# Fitting a minibinder to a helical surface of a pyrophosphokinase

The chemical problem at this site is to cover scattered hydrophobic side chains while satisfying the amides, hydroxyls and carboxylates among them. The target is 2-amino-4-hydroxy-6-hydroxymethyldihydropteridine pyrophosphokinase from Bacteroidota, and the binder is an 84-residue miniprotein. All structures and binding outcomes here are computed, not measured.

Target sequence: MHTTYLSLGSNIGDRQALMTQALAMLEVTAGRVVKQSALYATKAWGITDQPDFLNMCAAIETDLSAQELLATILQTERNLGRERKIKWGERTIDIDILFYDDAIINEHDLIVPHPYIQDRRFILVPMAEIAPDLVHPVLNKTINRLLKDCKDELQVQCLDKS

Starting binder: MLEALRKYLKSLPPEVAREFLEFLREAVREMKEEDPDFPTSGNSFPVAMKAFSKMDGRRKRPYRRAFFYLNFLDAEEIEELVDE

Predicted starting complex, target first:
Amino acid sequence: MHTTYLSLGSNIGDRQALMTQALAMLEVTAGRVVKQSALYATKAWGITDQPDFLNMCAAIETDLSAQELLATILQTERNLGRERKIKWGERTIDIDILFYDDAIINEHDLIVPHPYIQDRRFILVPMAEIAPDLVHPVLNKTINRLLKDCKDELQVQCLDKS
Amino acid sequence: MLEALRKYLKSLPPEVAREFLEFLREAVREMKEEDPDFPTSGNSFPVAMKAFSKMDGRRKRPYRRAFFYLNFLDAEEIEELVDE
């Protein structure tokens, strides 16, 4: 039994529905979703007339290996994209492995912890909601400390209240 | 991944494997009623969700490895599995 943390993001279509569907499928194939953050909106980089990204993070308890987890994540993305007629070059949803226990993995198609977590408020803000005290095994700082030290000035706005 | 799923199911207690296949068979039956193009129309996602929803919450853990394999099958492979 392992605890893994995932980042989910989308800027196309019914973004909230896509993330709900992705989490439902991951609960079926990977394991129990034990925590999930609120949805957060961020601006799309470099393109002002596109919809904002929605981002969230989730924690899953799984018996899958990290490579098996990656495989089912990639298949989930494909299945969700295949059910949509997505425009040329666009992706429906992005799901990334942030942490897998305290493992440090550096393989061809799998790097854990995900690179640049410390530089990305759209990851750190939702992660601080669900796991502020989680220690990054390479940087030896908590998520909350990484957020405090983060130089990224991107506005990240919680969407649960309006 | 079909052969991996068959091998995994054979490794389970027979009553657990039969229960999984029966839930899956029922889900396929429902999909055929809802989608006239099934199995040529779709992927495993809608069928897997239907099957998983029918299962007792306490028994879902033994089936997750089976659903892991199932996620890689197309609808024709799932239909082949349940017709055995």
């Amino acid at each position: 039994m392992h605890t893994t943390y995932l980042s989910l993001g989308s800027n196309i279509g019914d973004r909230q529905a896509l993330m709900t569907q992705a989490l439902a499928m991951l609960e079926v194939t990977a394991g129990r979703v034990v925590k999930q953050s609120a949805l957060y909106a961020t601006k799309a980089w470099g393109i002002t007339d596109q919809p904002d990204f929605l981002n969230m993070c989730a924690a899953i308890e799984t018996d899958l290996s990290a490579q098996e987890l990656l495989a089912t994540i990639l298949q989930t993305e494909r299945n969700l994209g295949r059910e949509r007629k997505i425009k040329w070059g666009e992706r429906t949803i992005d799901i990334d492995i942030l942490f897998y226990d305290d493992a440090i993995i550096n393989e061809h198609d799998l790097i854990v912890p995900h690179p640049y977590i410390q530089d990305r408020r759209f990851i750190l803000v939702p992660m601080a909601e669900i796991a502020p005290d989680l220690v990054h095994p390479v940087l030896n700082k908590t998520i909350n400390r990484l957020l405090k030290d983060c130089k990224d000035e991107l506005q990240v706005q919680c969407l649960d209240k309006s | 991944m079909l052969e991996a799923l068959r091998k995994y199911l054979k490794s389970l207690p027979p009553e657990v494997a039969r229960e999984f296949l029966e839930f899956l068979r029922e889900a396929v039956r429902e999909m055929k009623e809802e989608d006239p193009d099934f199995p040529t129309s779709g992927n495993s996602f809608p069928v897997a969700m239907k099957a998983f929803s029918k299962m007792d919450g306490r028994r879902k853990r033994p089936y997750r490895r089976a659903f892991f394999y199932l996620n890689f099958l197309d609808a024709e492979e799932i239909e082949e599995l349940v017709d055995e």

From the binder's third helix, F45, M49 and F52 cover a patch around target A24, M25, V28 and L80. On its fourth helix, F67 also meets target V28, while F68, N71 and F72 lie along the target's surface from L64 to N79. Binder R61 and R65 form salt bridges with target D63 and E68, respectively, and binder R64 hydrogen-bonds to the backbone of target E27.

## Trial 1: F52I and F72Y

With F52I and F72Y present, predicted binding is greatly diminished. Binder F52 normally rests on target V28, and F72 on target A71 and Q75. The variant has no reliable bound pose, and either edit could be responsible.

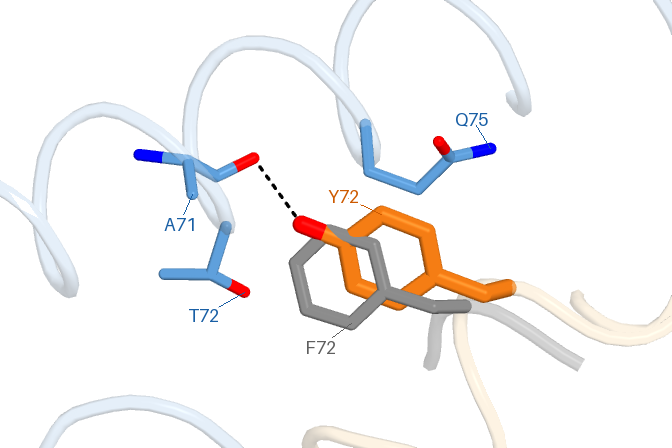
F72Y near target A71, T72 and Q75, with the old side chain gray, the new one orange and target residues blue. Throughout, dashed lines are the polar contacts of just the one model drawn; only those that persist from model to model count as bonds in the text.

## Trial 2: R64E and R65K

Modelled binding strength for the R64E/R65K variant is far lower than for the start, still the best design so far. No trustworthy pose emerges. Lysine could in principle keep the salt bridge to target E68, but glutamate cannot donate arginine's hydrogen bond to the target E27 backbone, which may contribute.

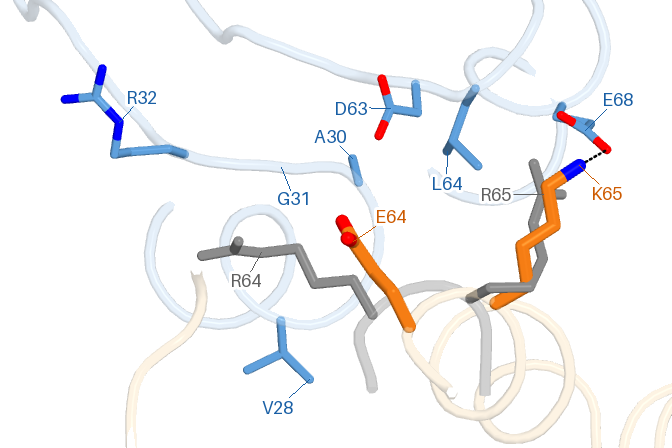
R64E and R65K near target V28, G31, D63 and E68.

## Trial 3: R64Y and F68M

Carrying R64Y and F68M, the binder is predicted to bind much worse than the start. It gives up both the arginine that reaches the target backbone and the ring lying against target L64, E68 and T72. Its placement becomes uncertain, and the two losses cannot be separated.

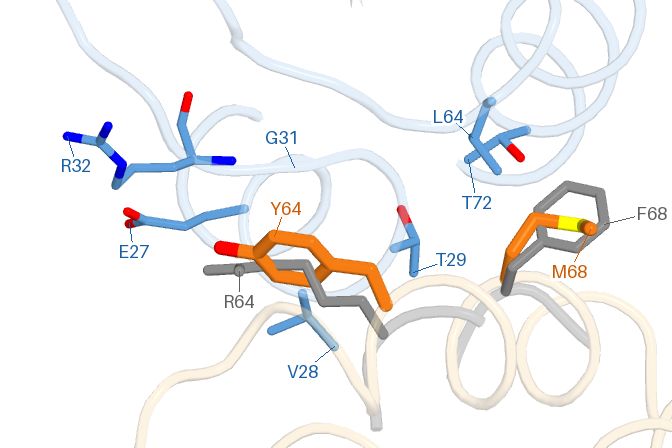
R64Y and F68M near target E27, G31, L64 and T72.

## Trial 4: F72I

The F72I variant's computed affinity is far below that of the start. This edit alone leaves the binder without a convincing pose. Isoleucine is still hydrophobic, so target A71 and Q75 probably favor the ring's reach or flat face.

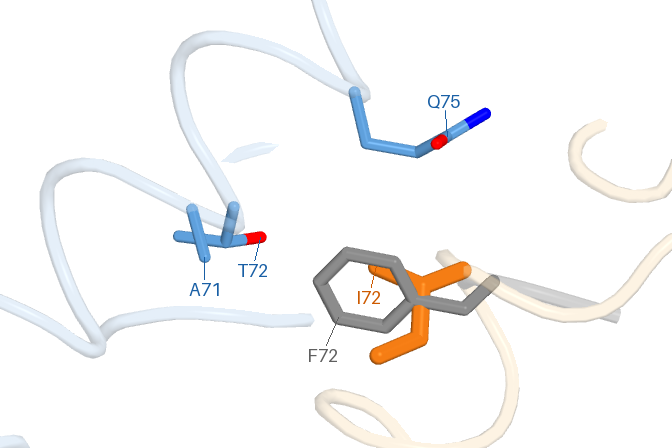
F72I beside target A71, T72 and Q75.

## Trial 5: R64H and F72L

In the presence of R64H and F72L, modelled binding falls sharply. Histidine may be too short to reach the backbone of target E27, and leucine offers target A71 and Q75 no ring. Without a settled pose, both explanations remain guesses.

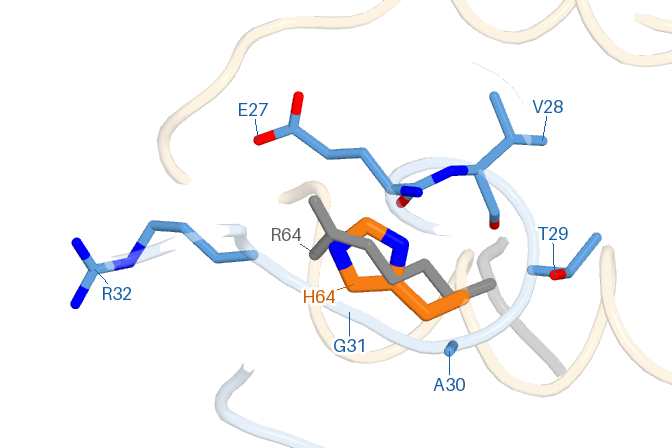
R64H beside the target stretch from E27 to R32.

## Trial 6: N43G

Predicted binding strength for N43G is lower than for the start. Binder N43 sits in a loop, grazing target N79, R82 and E83, whereas glycine only brushes R82. Binder R64 gains packing against target T29 and A30, so the contacts explain the decline poorly. A looser loop may be the cost.

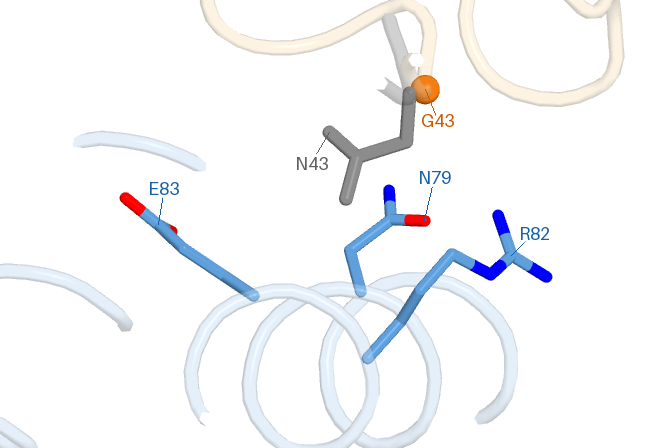
N43G near target N79, R82 and E83.

## Trial 7: F68L

Carrying F68L, the binder is expected to bind far worse than the start. It cannot be placed with confidence. Leucine keeps the hydrophobic character but presumably covers too little of the surface formed by target L64, E68 and T72.

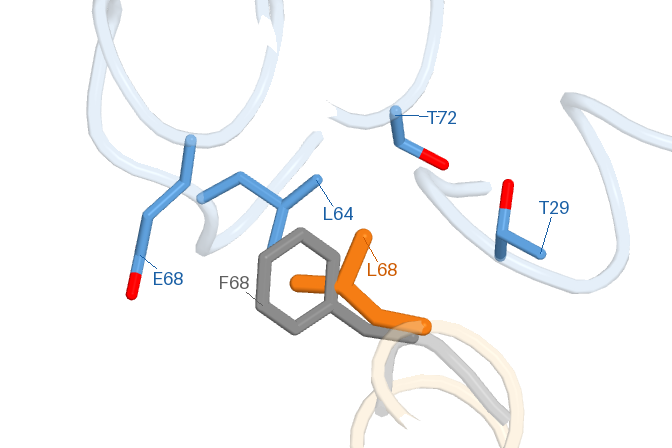
F68L, laid onto the earlier design's pose, near target T29, L64, E68 and T72.

## Trial 8: F68R

The F68R variant's predicted affinity is much lower than that of the start. Arginine might conceivably pair with target E68, but no dependable pose supports that. Taken with leucine, this suggests that the position depends on broad aromatic packing.

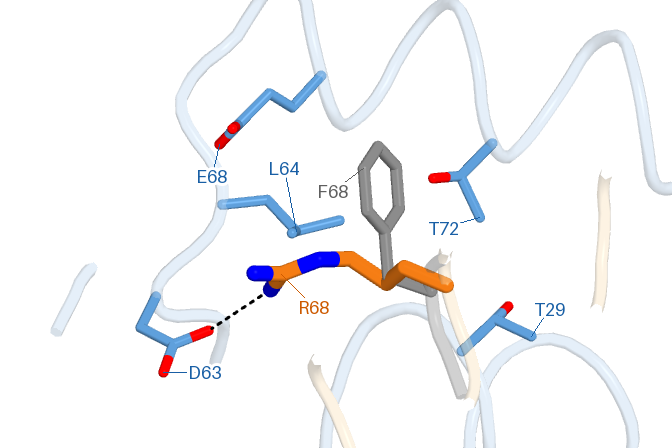
F68R near target D63, L64, E68 and T72.

## Trial 9: M49G and F67L

With M49G and F67L, computed binding is diminished. Glycine removes the side chain covering target A24, M25 and V28, and leucine replaces a ring on that same V28. Thinner hydrophobic cover is a plausible cause, though the pose is unresolved and neither edit is isolated.

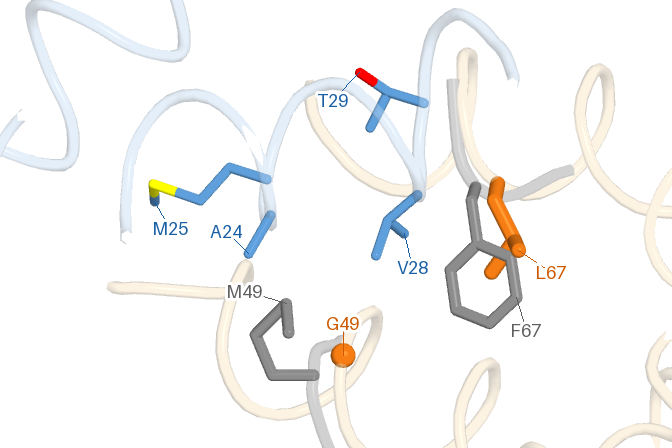
F67L and M49G near target A24, M25, V28 and T29.

## Trial 10: N43Q and R65M

Modelled binding strength for N43Q/R65M is far lower than for the start. Glutamine lengthens a loop residue that only skims the target, and methionine cannot make the salt bridge to target E68. The missing charge may matter, but there is no credible pose to check.

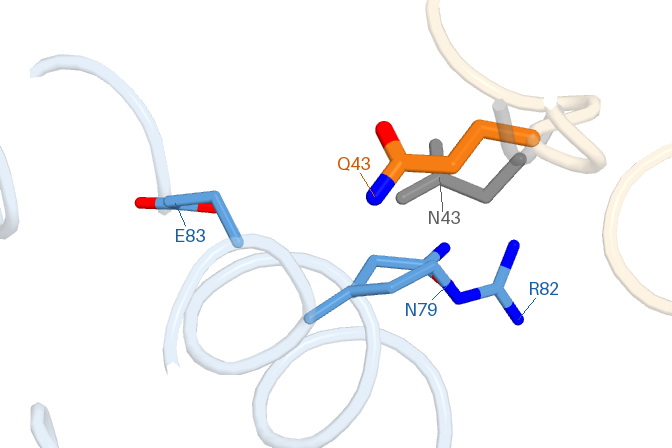
N43Q near target N79, R82 and E83.

## Trial 11: F45M and F72N

Carrying F45M and F72N, the binder is predicted to bind worse than the start. Where binder F45 covers target Q21, M25 and L80, methionine keeps only M25. Binder N72 loses target A71 and hardly reaches Q75, and binder M49 leaves target V28. A new hydrogen bond from binder R65 to the target D63 backbone apparently cannot repay the lost packing.

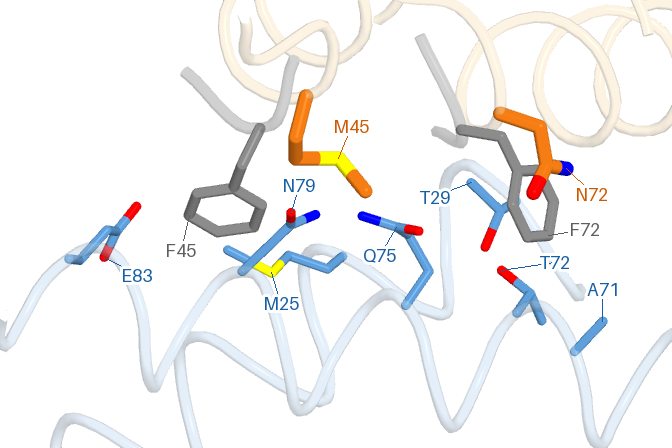
F45M and F72N near target M25, A71, Q75 and N79.

## Trial 12: F45V and A48M

The F45V/A48M variant's computed affinity is higher than that of the start. Valine keeps target M25 and trades Q21 and L80 for N79 and E83. One helical turn along, binder A48 only grazes target M25, whereas methionine packs against target T29. Binder N43 also settles against target E83, and binder N71 gains a hydrogen bond to the target T72 backbone.

Redistributing bulk along the third helix may seat the binder better, although neither edit can be credited alone. Both are carried forward in the new best design so far.

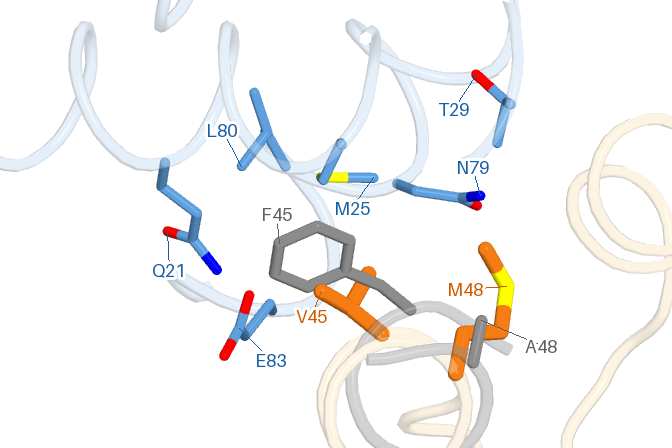
F45V and A48M near target Q21, M25, T29, N79, L80 and E83.

## Trial 13: F67Q

With F67Q added, predicted binding drops far below that of the best design so far. A polar amide replaces the ring on target V28, and the binder no longer docks convincingly. That valine likely needs a nonpolar partner.

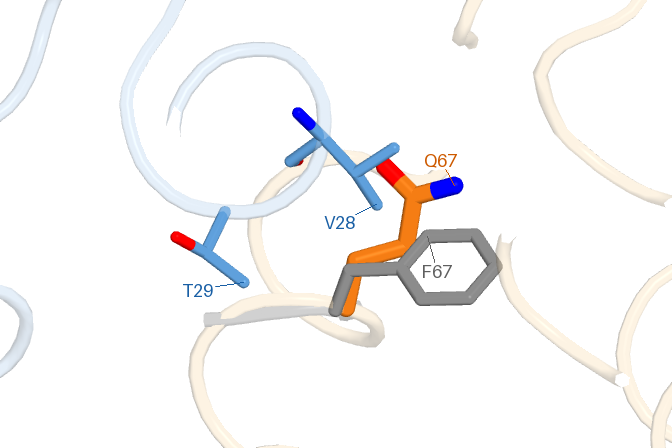
F67Q beside target V28 and T29.

## Trial 14: R64K

Computed binding strength for R64K is lower than for the best design so far. Arginine hydrogen-bonds to the target E27 backbone and lies against target A30 and G31, while lysine merely skims the target from V28 to G31. Charge is conserved, so the guanidinium's reach and geometry seem to be what counts.

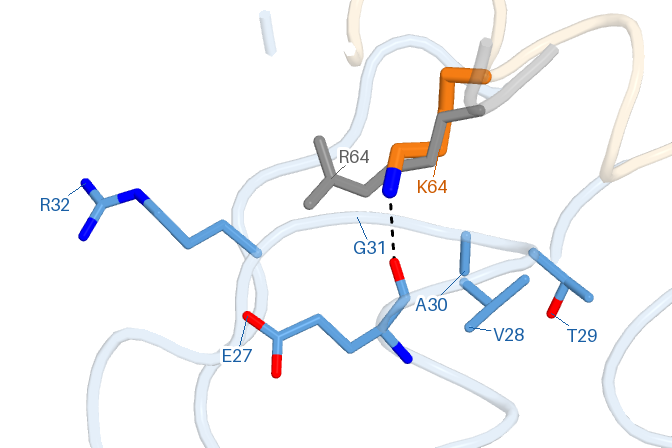
R64K beside target E27, A30 and G31.

## Trial 15: M49L

Carrying M49L, the binder is predicted to bind better than the best design so far. Leucine keeps target A24 and M25 but lets go of V28. Meanwhile, binder V45 gains target L80, binder P46 meets target E83, and binder M48 packs against target M25. The more compact, less flexible side chain may let its neighbours settle closer. M49L is carried forward with F45V and A48M.

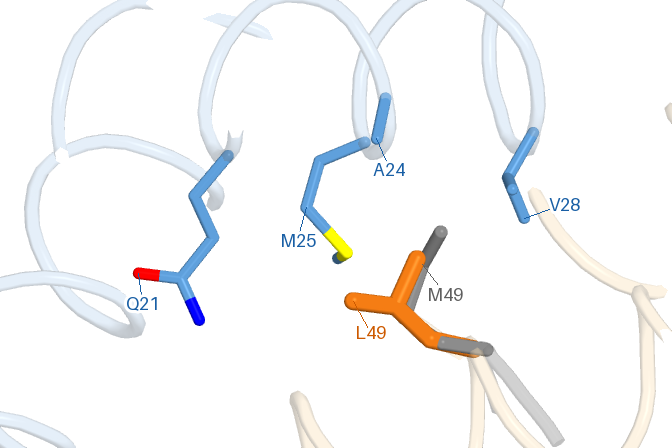
M49L near target Q21, A24, M25 and V28.

## Trial 16: R65L and F68Y

The R65L/F68Y variant's modelled affinity is lower than that of the best design so far. Tyrosine preserves the ring's packing against target L64, E68 and T72. Leucine loses the salt bridge to target E68 and finds no lasting contact, and binder P46 leaves target E83. The lost ion pair is the likelier cause, but a penalty from the hydroxyl cannot be excluded.

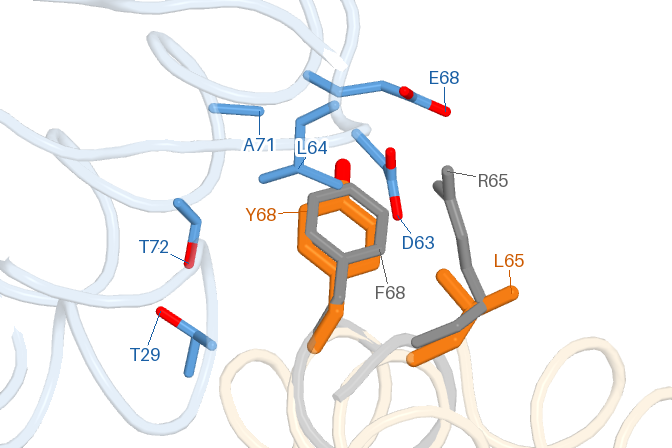
F68Y and R65L near target D63, L64, E68 and T72.

## Trial 17: F68T and N71E

In the presence of F68T and N71E, predicted binding is far weaker than for the best design so far. Threonine touches target T29 and L64 but gives up E68 and T72. Glutamate, like the asparagine before it, hydrogen-bonds with target T72, T76 and N79, though the bond to the T72 backbone disappears. Losing the ring and partly burying a charge could both contribute.

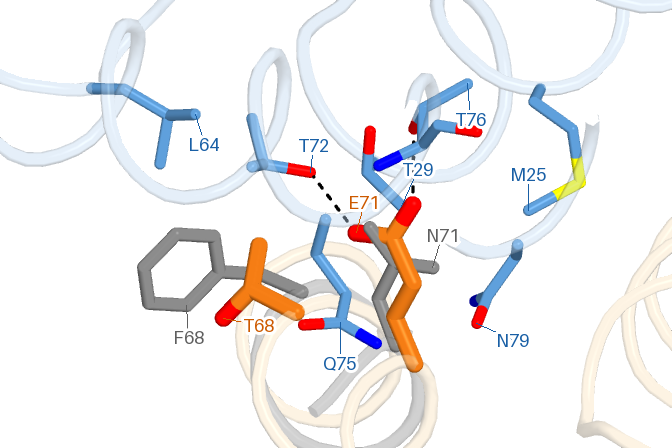
N71E and F68T near target T29, L64, T72, T76 and N79.

## The final design and what this target wants

The best design overall carries F45V, A48M and M49L. Its interface is modelled with confidence, and it is predicted to bind far better than the start.

Final binder: MLEALRKYLKSLPPEVAREFLEFLREAVREMKEEDPDFPTSGNSVPVMLKAFSKMDGRRKRPYRRAFFYLNFLDAEEIEELVDE

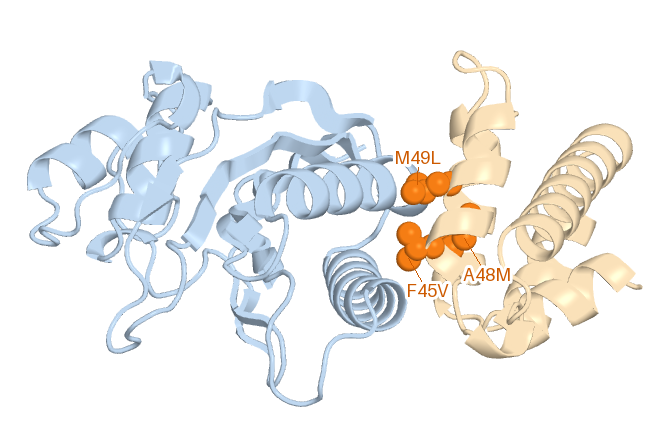
The final complex, with the target pale blue, the binder pale orange and the side chains changed by F45V, A48M and M49L as orange spheres.

On the binder's third helix, the predictions favor well-fitted aliphatic side chains around target M25: V45 together with M48, and L49 beside them. On the fourth, they favor phenylalanine at 67 against target V28, at 68 against target L64, E68 and T72, and at 72 against target A71 and Q75. They also favor arginine at 64 for reaching the target E27 backbone.

The best design retains binder F52 on target V28, the salt bridges of binder R61 and R65, and the hydrogen bonds of binder N71, though none of these is tested alone. The predictions argue against replacing the fourth helix's rings with smaller or polar side chains, substituting even lysine for binder R64, or putting glycine at binder loop position 43.